The starting design is a nanobody directed at a LuxR family transcriptional regulator from Trinickia.

Target sequence: MSNSNEPYRGVSFPPRDADIHVEMANEPPAAFTPLTDREFMVLDWLKEGKTNWEIAAILGISERTVKFHVANIRSKLSASSRSHAVALAYSHNLIKR

Starting nanobody: QVQLQESGGGLVQAGGSLRLSCAVSGSVDEIDRMDWYRQAPGKQRELVASLNEKGNALYADSVKGRFTITRDNAKNTVYLQMNSLKPEDTAVYYCHAVVEDESNPGIDKGYWGQGTQVTVSS

The binder's CDR2 loop rests on a target helix, with Asn52, Asn56 and Leu58 against target Trp53. Binder Arg33, in CDR1, hydrogen-bonds to the backbone of target Ile61 and joins framework Leu47 against target Ala57. From CDR3, Val98 packs against target Ser62, Glu100 hydrogen-bonds to the backbone of target Glu63 and Arg64, and Asp108 to target Ser62 and Thr65.

All complexes here are models, and every outcome is computed from them rather than measured. Numbering is sequential along each chain. Each step makes substitutions in the parent sequence, the best binder so far.

## Step 1: CDR2 and CDR3

With p.Asn56Arg and p.Glu100Ala, predicted binding is essentially unchanged. Arg56 lies against target Trp53, as asparagine did. Ala100 cannot make glutamate's hydrogen bonds, but new packing along target Gly60 to Ser62 may compensate. The parent sequence stays.

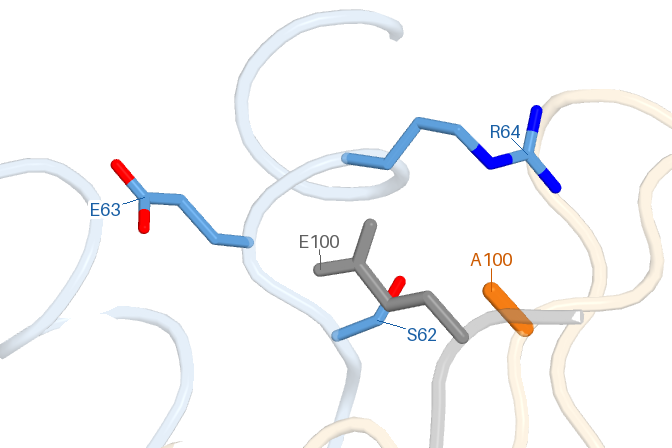
Binder p.Glu100Ala beside target Ser62, Glu63 and Arg64, with the old side chain gray, the new one orange and target residues blue. Each close-up shows one of several predicted models, with close polar atoms joined by dashes; the text follows the consensus of the predictions, so the two can differ.

## Step 2: all three loops

Combining p.Arg33Lys with p.Asn56Arg and p.Glu100Ala improves predicted binding. Only the lysine distinguishes this variant from the previous one, so it makes the difference in this setting. It gives up arginine's hydrogen bond to target Ile61 and packs against target Ala56 instead of Ala57, which binder Leu58 now reaches. The slimmer side chain may let the helix sit more comfortably. This becomes the parent sequence.

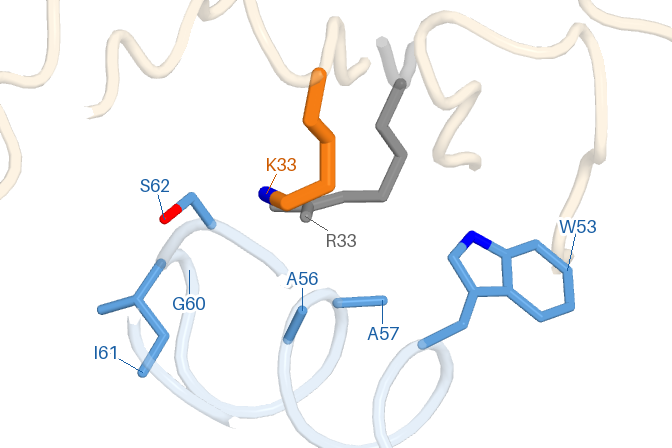
Binder p.Arg33Lys near target Ala56, Ala57 and Ile61.

## Step 3: CDR2 and CDR3

The pair p.Asn52Ser and p.Gly110His is predicted to improve binding. Ser52 keeps the contact with target Trp53, and His110 grazes target Gly60. Binder Arg56 gains a salt bridge to target Glu63, perhaps because the smaller serine leaves it room. Both substitutions carry forward.

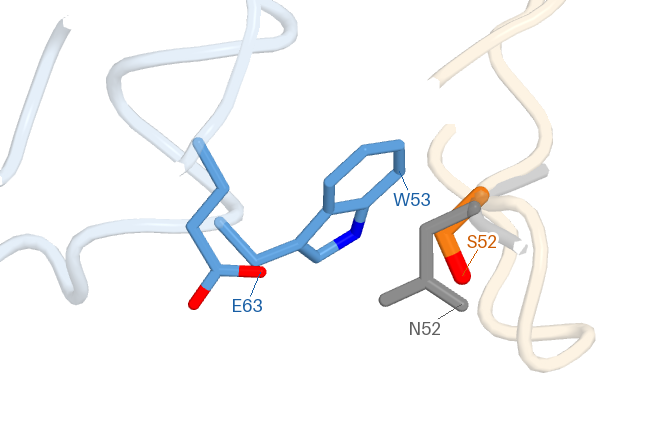
Binder p.Asn52Ser with target Trp53 and Glu63.

## Step 4: CDR2 and CDR3

With p.Lys54Asp, p.Ala57Thr, p.Glu102Pro and p.Lys109Tyr, predicted affinity increases. The backbone of binder Thr57 gains a hydrogen bond to target Trp53, while binder positions 54 and 109 remain without steady contacts. Pro102 forfeits a salt bridge to target Arg64 but may stiffen CDR3. No substitution can be credited alone, and all four enter the parent sequence.

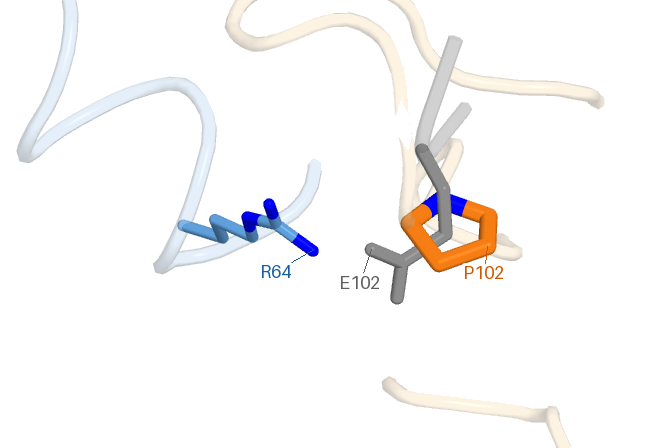
Binder p.Glu102Pro beside target Arg64.

## Step 5: CDR1 and CDR3

A variant carrying p.Lys33Gln, p.Pro105Arg and p.Gly106Gln scores far below the parent sequence. Binder Lys33 by now spans target Trp53, Ala56, Ala57 and Ile61, whereas glutamine reaches only Trp53. Arg105 adds contacts with target Arg64 and Thr65, and Gln106 with target Phe68, but the pose shifts. The substitutions are dropped.

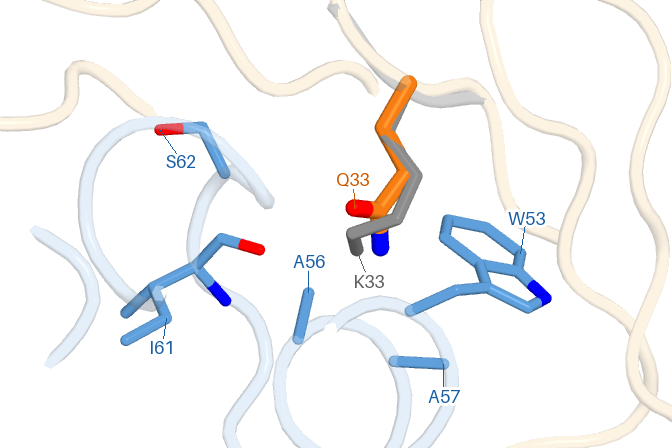
Binder p.Lys33Gln near target Trp53, Ala56, Ala57 and Ile61, with the old binder laid onto the new pose.

## Step 6: CDR3

Together, p.Ala100Val and p.His110Phe sharply reduce predicted binding. Valine meets target Arg64 as alanine did, and phenylalanine adds packing against target Ile61, while binder Lys33 loses target Ala57. These modest changes do not explain so large a fall. Neither is kept.

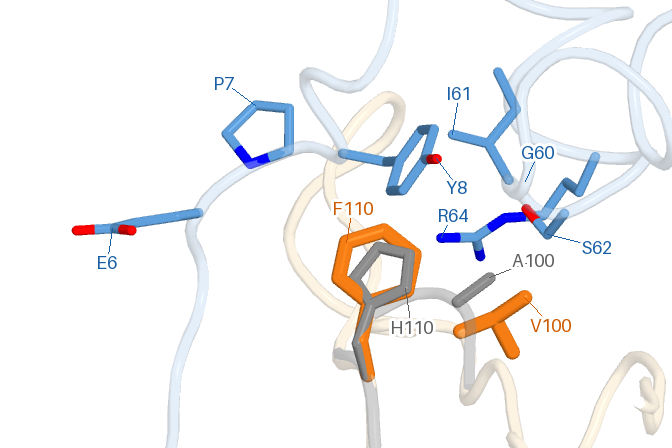
Binder p.His110Phe and p.Ala100Val near target Ile61 and Arg64, with the old binder laid onto the new pose.

## Step 7: CDR2 and CDR3

Introducing p.Ser52Thr, p.Leu58Ile and p.Ile107Val is predicted to impair binding severely. Ile58 adds a contact with target Trp53, but binder Lys33 and Ser50 both lose that ring. Threonine and isoleucine branch close to the backbone and may crowd their neighbours. The parent sequence stands.

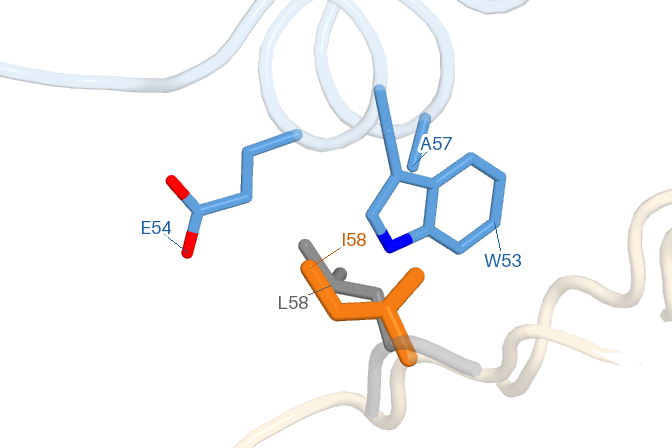
Binder p.Leu58Ile against target Trp53, Glu54 and Ala57.

## Step 8: CDR2 and CDR3

Predicted affinity decreases steeply with p.Ser50Ala, p.Arg56Leu, p.Leu58Thr and p.Asp108Asn, and the variant is discarded. No reliable pose emerges, so only the old contacts offer clues. Leucine cannot replace the salt bridge to target Glu63, and neutral asparagine probably accepts hydrogen bonds from target Ser62 and Thr65 less well than aspartate.

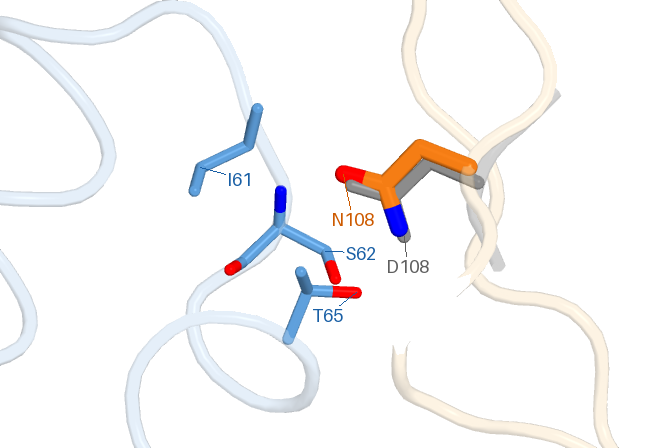
Binder p.Asp108Asn near target Ser62 and Thr65, with the variant laid onto the parent's pose.

## Step 9: all three loops

The set p.Lys33Arg, p.Leu51Ile, p.Ala100Asp and p.Gly106Gln scores well below the parent sequence. Arg33 regains its hydrogen bond to target Ile61, and Asp100 pairs with target Arg64. However, binder Ser50 and Leu58 lose target Ala57, and binder Thr57 loses its bond to target Trp53. The new polar contacts apparently cannot offset a loosened CDR2, and none of the set is retained.

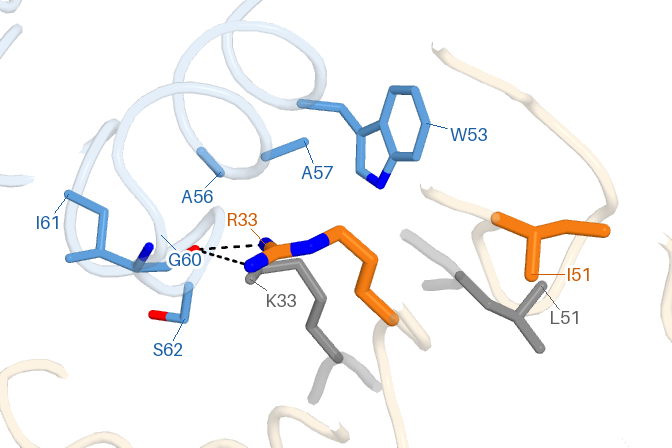
Binder p.Lys33Arg and p.Leu51Ile near target Trp53, Ala57 and Ile61.

## Step 10: CDR2 and CDR3

With p.Ser50Lys, p.Arg56Tyr, p.Thr57Ser and p.His110Ala, predicted binding is greatly reduced and the binder's placement becomes uncertain. Lysine may be too long for serine's place against target Trp53 and Ala57, and tyrosine has no charge to offer target Glu63. The parent sequence remains.

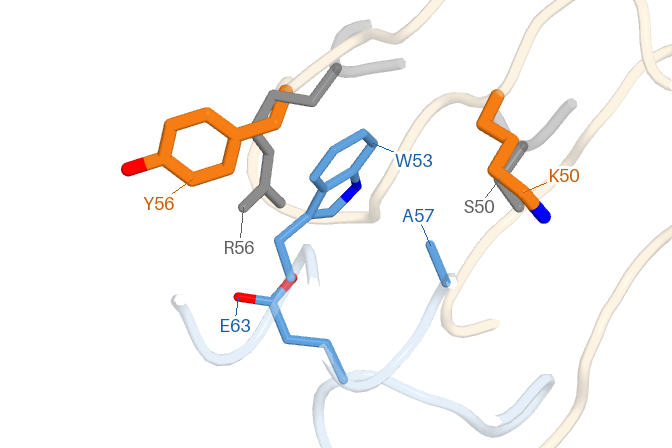
Binder p.Ser50Lys and p.Arg56Tyr with target Trp53, Ala57 and Glu63.

## Step 11: CDR3

Making p.Asp101Ser and p.Asp108Met lowers predicted affinity drastically, leaving no dependable pose. Asp101 only brushed target Arg64, whereas Asp108 bonded to target Thr65 and to both backbone and side chain of Ser62. Methionine cannot reproduce that network, making it the likelier cause. Both aspartates stay.

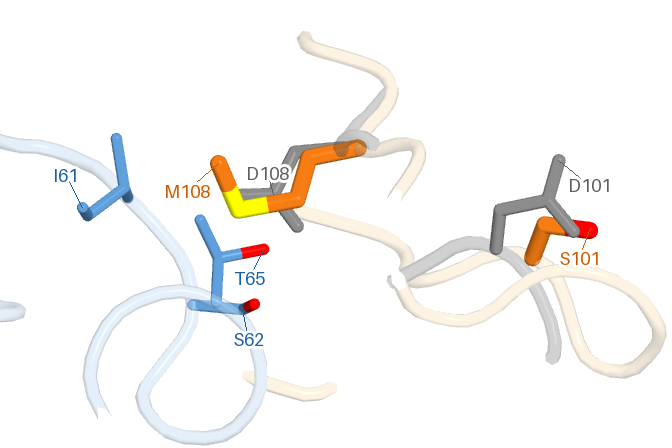
Binder p.Asp108Met and p.Asp101Ser near target Ser62 and Thr65, with the variant laid onto the parent's pose.

## Step 12: CDR2 and CDR3

The combination of p.Arg56Val, p.Pro105Gln and p.Gly106Gln is predicted to impair binding heavily and yields no trustworthy complex. Valine removes the charge facing target Glu63. The glutamines replace a proline and glycine that may shape a turn beside target Phe68. The variant is set aside.

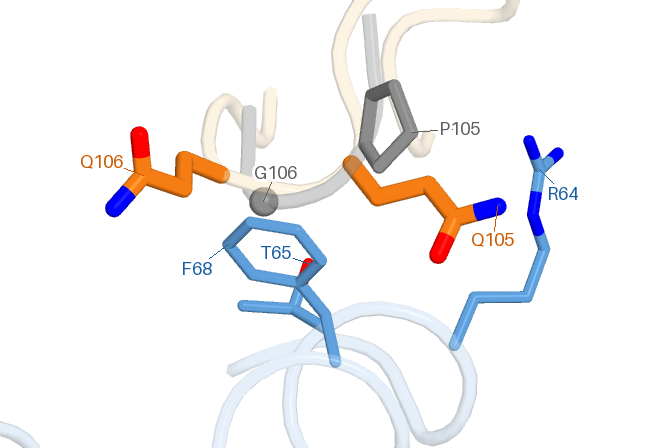
Binder p.Pro105Gln and p.Gly106Gln near target Arg64, Thr65 and Phe68.

## Step 13: CDR2 and CDR3

After p.Ser52Thr, p.Pro105Leu, p.Gly106Glu and p.His110Phe, predicted binding falls far short of the parent sequence, which is retained. The new CDR3 residues add contacts with target Ile61, Arg64, Thr65 and Phe68, but binder positions 33, 50 and 52 all lose target Trp53. CDR3 seems to gain at the expense of the hold on the tryptophan.

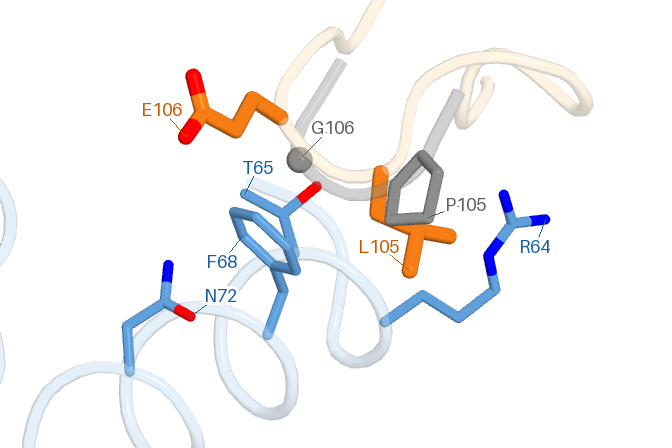
Binder p.Pro105Leu and p.Gly106Glu near target Arg64, Thr65 and Phe68.

## Step 14: CDR2 and CDR3

With p.Arg56Asn, p.Val98Trp and p.Pro105Val, predicted affinity decreases greatly, and no convincing pose forms. Asn56 gives up the salt bridge, though the starting design had a pose with asparagine there. Tryptophan may simply overfill valine's space against target Ile61 and Ser62. Nothing carries forward.

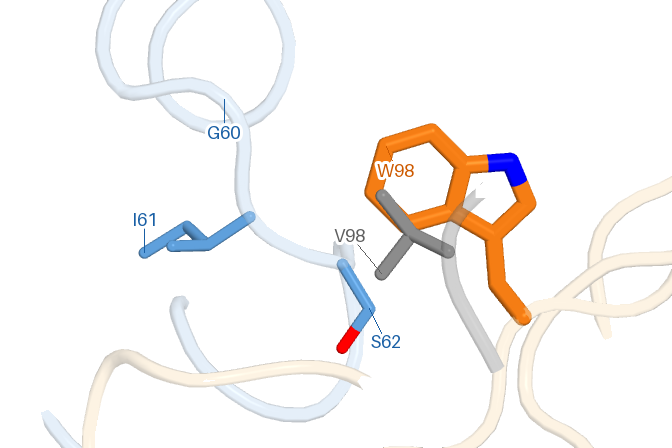
Binder p.Val98Trp beside target Gly60, Ile61 and Ser62.

## Step 15: CDR1 and CDR3

Predicted binding is reduced by p.Lys33Asn, p.Val99Arg, p.Ser103Asp and p.Asn104Ile, though less steeply. The three CDR3 positions make no lasting target contact before or after. Asn33 keeps only target Trp53 among lysine's partners, so its short reach is a plausible cause. The parent sequence holds.

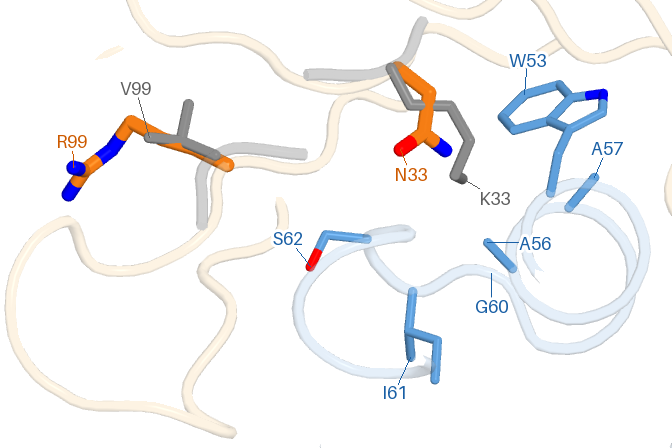
Binder p.Lys33Asn and p.Val99Arg near target Trp53, Ala56, Ala57 and Ile61.

## Step 16: all three loops

A design with p.Lys33Tyr, p.Leu51Ile and p.Gly106Met scores far below the parent sequence and is dropped. Tyr33 keeps lysine's packing and adds hydrogen bonds to the backbone of target Ala56 and Ile61, while Met106 reaches target Phe68 and His69. Yet CDR2 loses contacts with target Ala57 and its hydrogen bond to target Trp53, and binder Asp32 approaches the like charge of target Glu63.

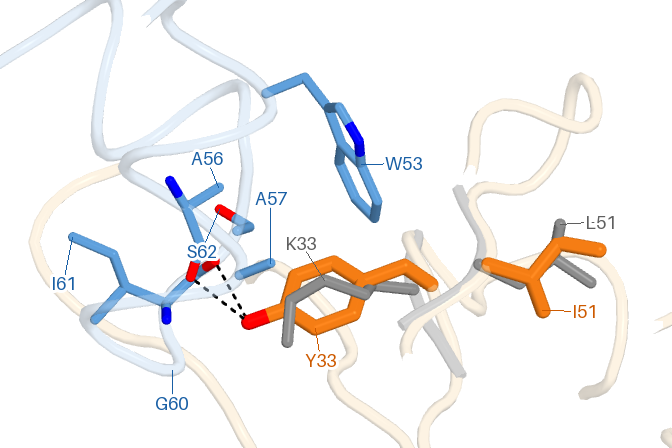
Binder p.Lys33Tyr and p.Leu51Ile near target Trp53, Ala56, Ala57 and Ile61, with the old binder laid onto the new pose.

## Step 17: all three loops

Applying p.Asp32Pro, p.Ser50Asn, p.Arg56Thr and p.His110Tyr strongly reduces predicted binding and leaves the pose unresolved. Binder Asp32 and His110 were peripheral, so suspicion falls on the lost salt bridge to target Glu63 and the larger asparagine beside target Trp53. These substitutions are not adopted.

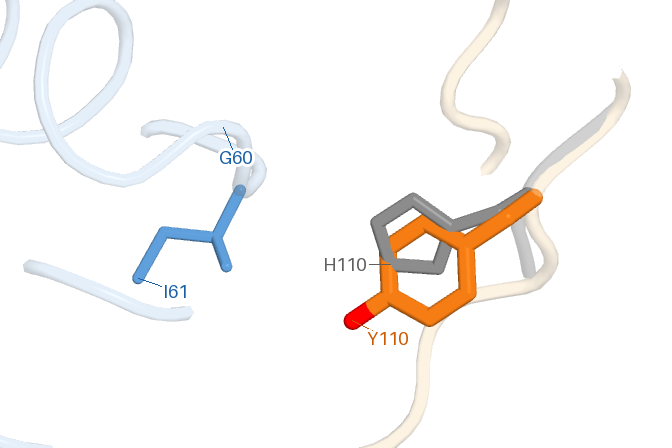
Binder p.His110Tyr near target Gly60 and Ile61, with the variant laid onto the parent's pose.

## Step 18: CDR1 and CDR3

The pair p.Lys33Tyr and p.Asp101Glu brings a large decrease in predicted affinity. Tyrosine again bonds to target Ala56 and Ile61, and the backbone of Glu101 bonds to target Arg64. Meanwhile binder Ser50 loses target Ala57, and binder Val98 loses target Ile61. The rigid ring may displace its neighbours, though it is never tested alone. The parent sequence is kept.

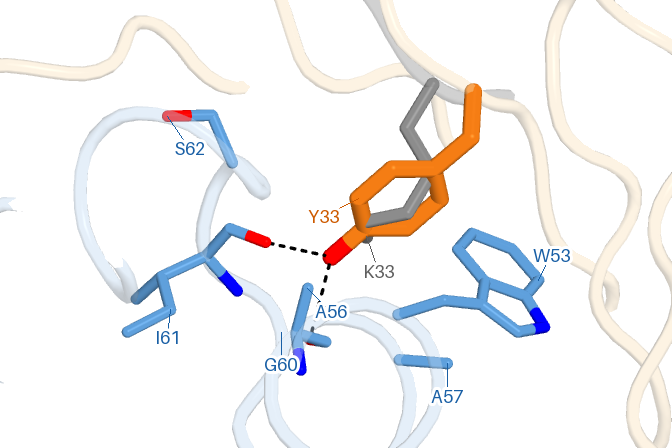
Binder p.Lys33Tyr near target Trp53, Ala56, Ala57 and Ile61.

## What the predictions favor

The best design is the one reached in step 4, which has a confidently modelled interface and far better predicted binding than the start.

Final nanobody: QVQLQESGGGLVQAGGSLRLSCAVSGSVDEIDKMDWYRQAPGKQRELVASLSEDGRTLYADSVKGRFTITRDNAKNTVYLQMNSLKPEDTAVYYCHAVVADPSNPGIDYHYWGQGTQVTVSS

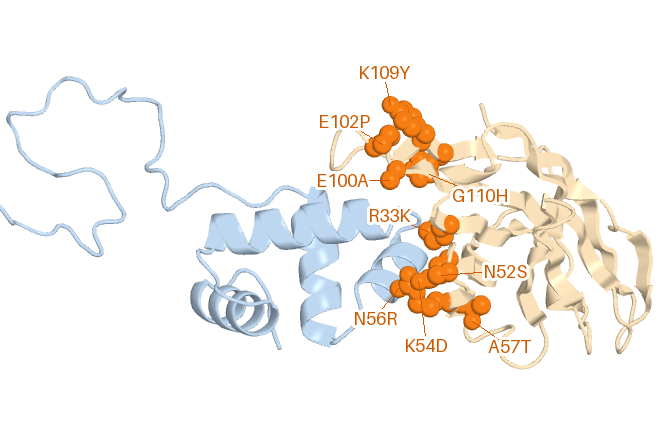
The final complex, with the target pale blue, the binder pale orange and side chains that differ from the start as orange spheres.

Around target Trp53 and Ala57, the predictions favor small serines at binder positions 50 and 52, a backbone hydrogen bond from position 57 and leucine at 58. Binder position 33 does best with slender, flexible lysine, which lies across the helix and reaches target Ile61. Binder Arg56 supplies both packing against the tryptophan and a positive charge for target Glu63.

Along target Ile61 to Thr65, the models favor compact residues at binder positions 98 and 100, and aspartate at 108 to accept hydrogen bonds from target Ser62 and Thr65. Beside target Phe68, they favor binder Pro105 followed by Gly106.

Most of these preferences are inferred from grouped substitutions. They argue against removing the charge at binder position 56 or 108, adding bulk at 50, 98 or 106, and seeking extra hydrogen bonds or CDR3 contacts at the cost of packing against target Trp53 and Ala57.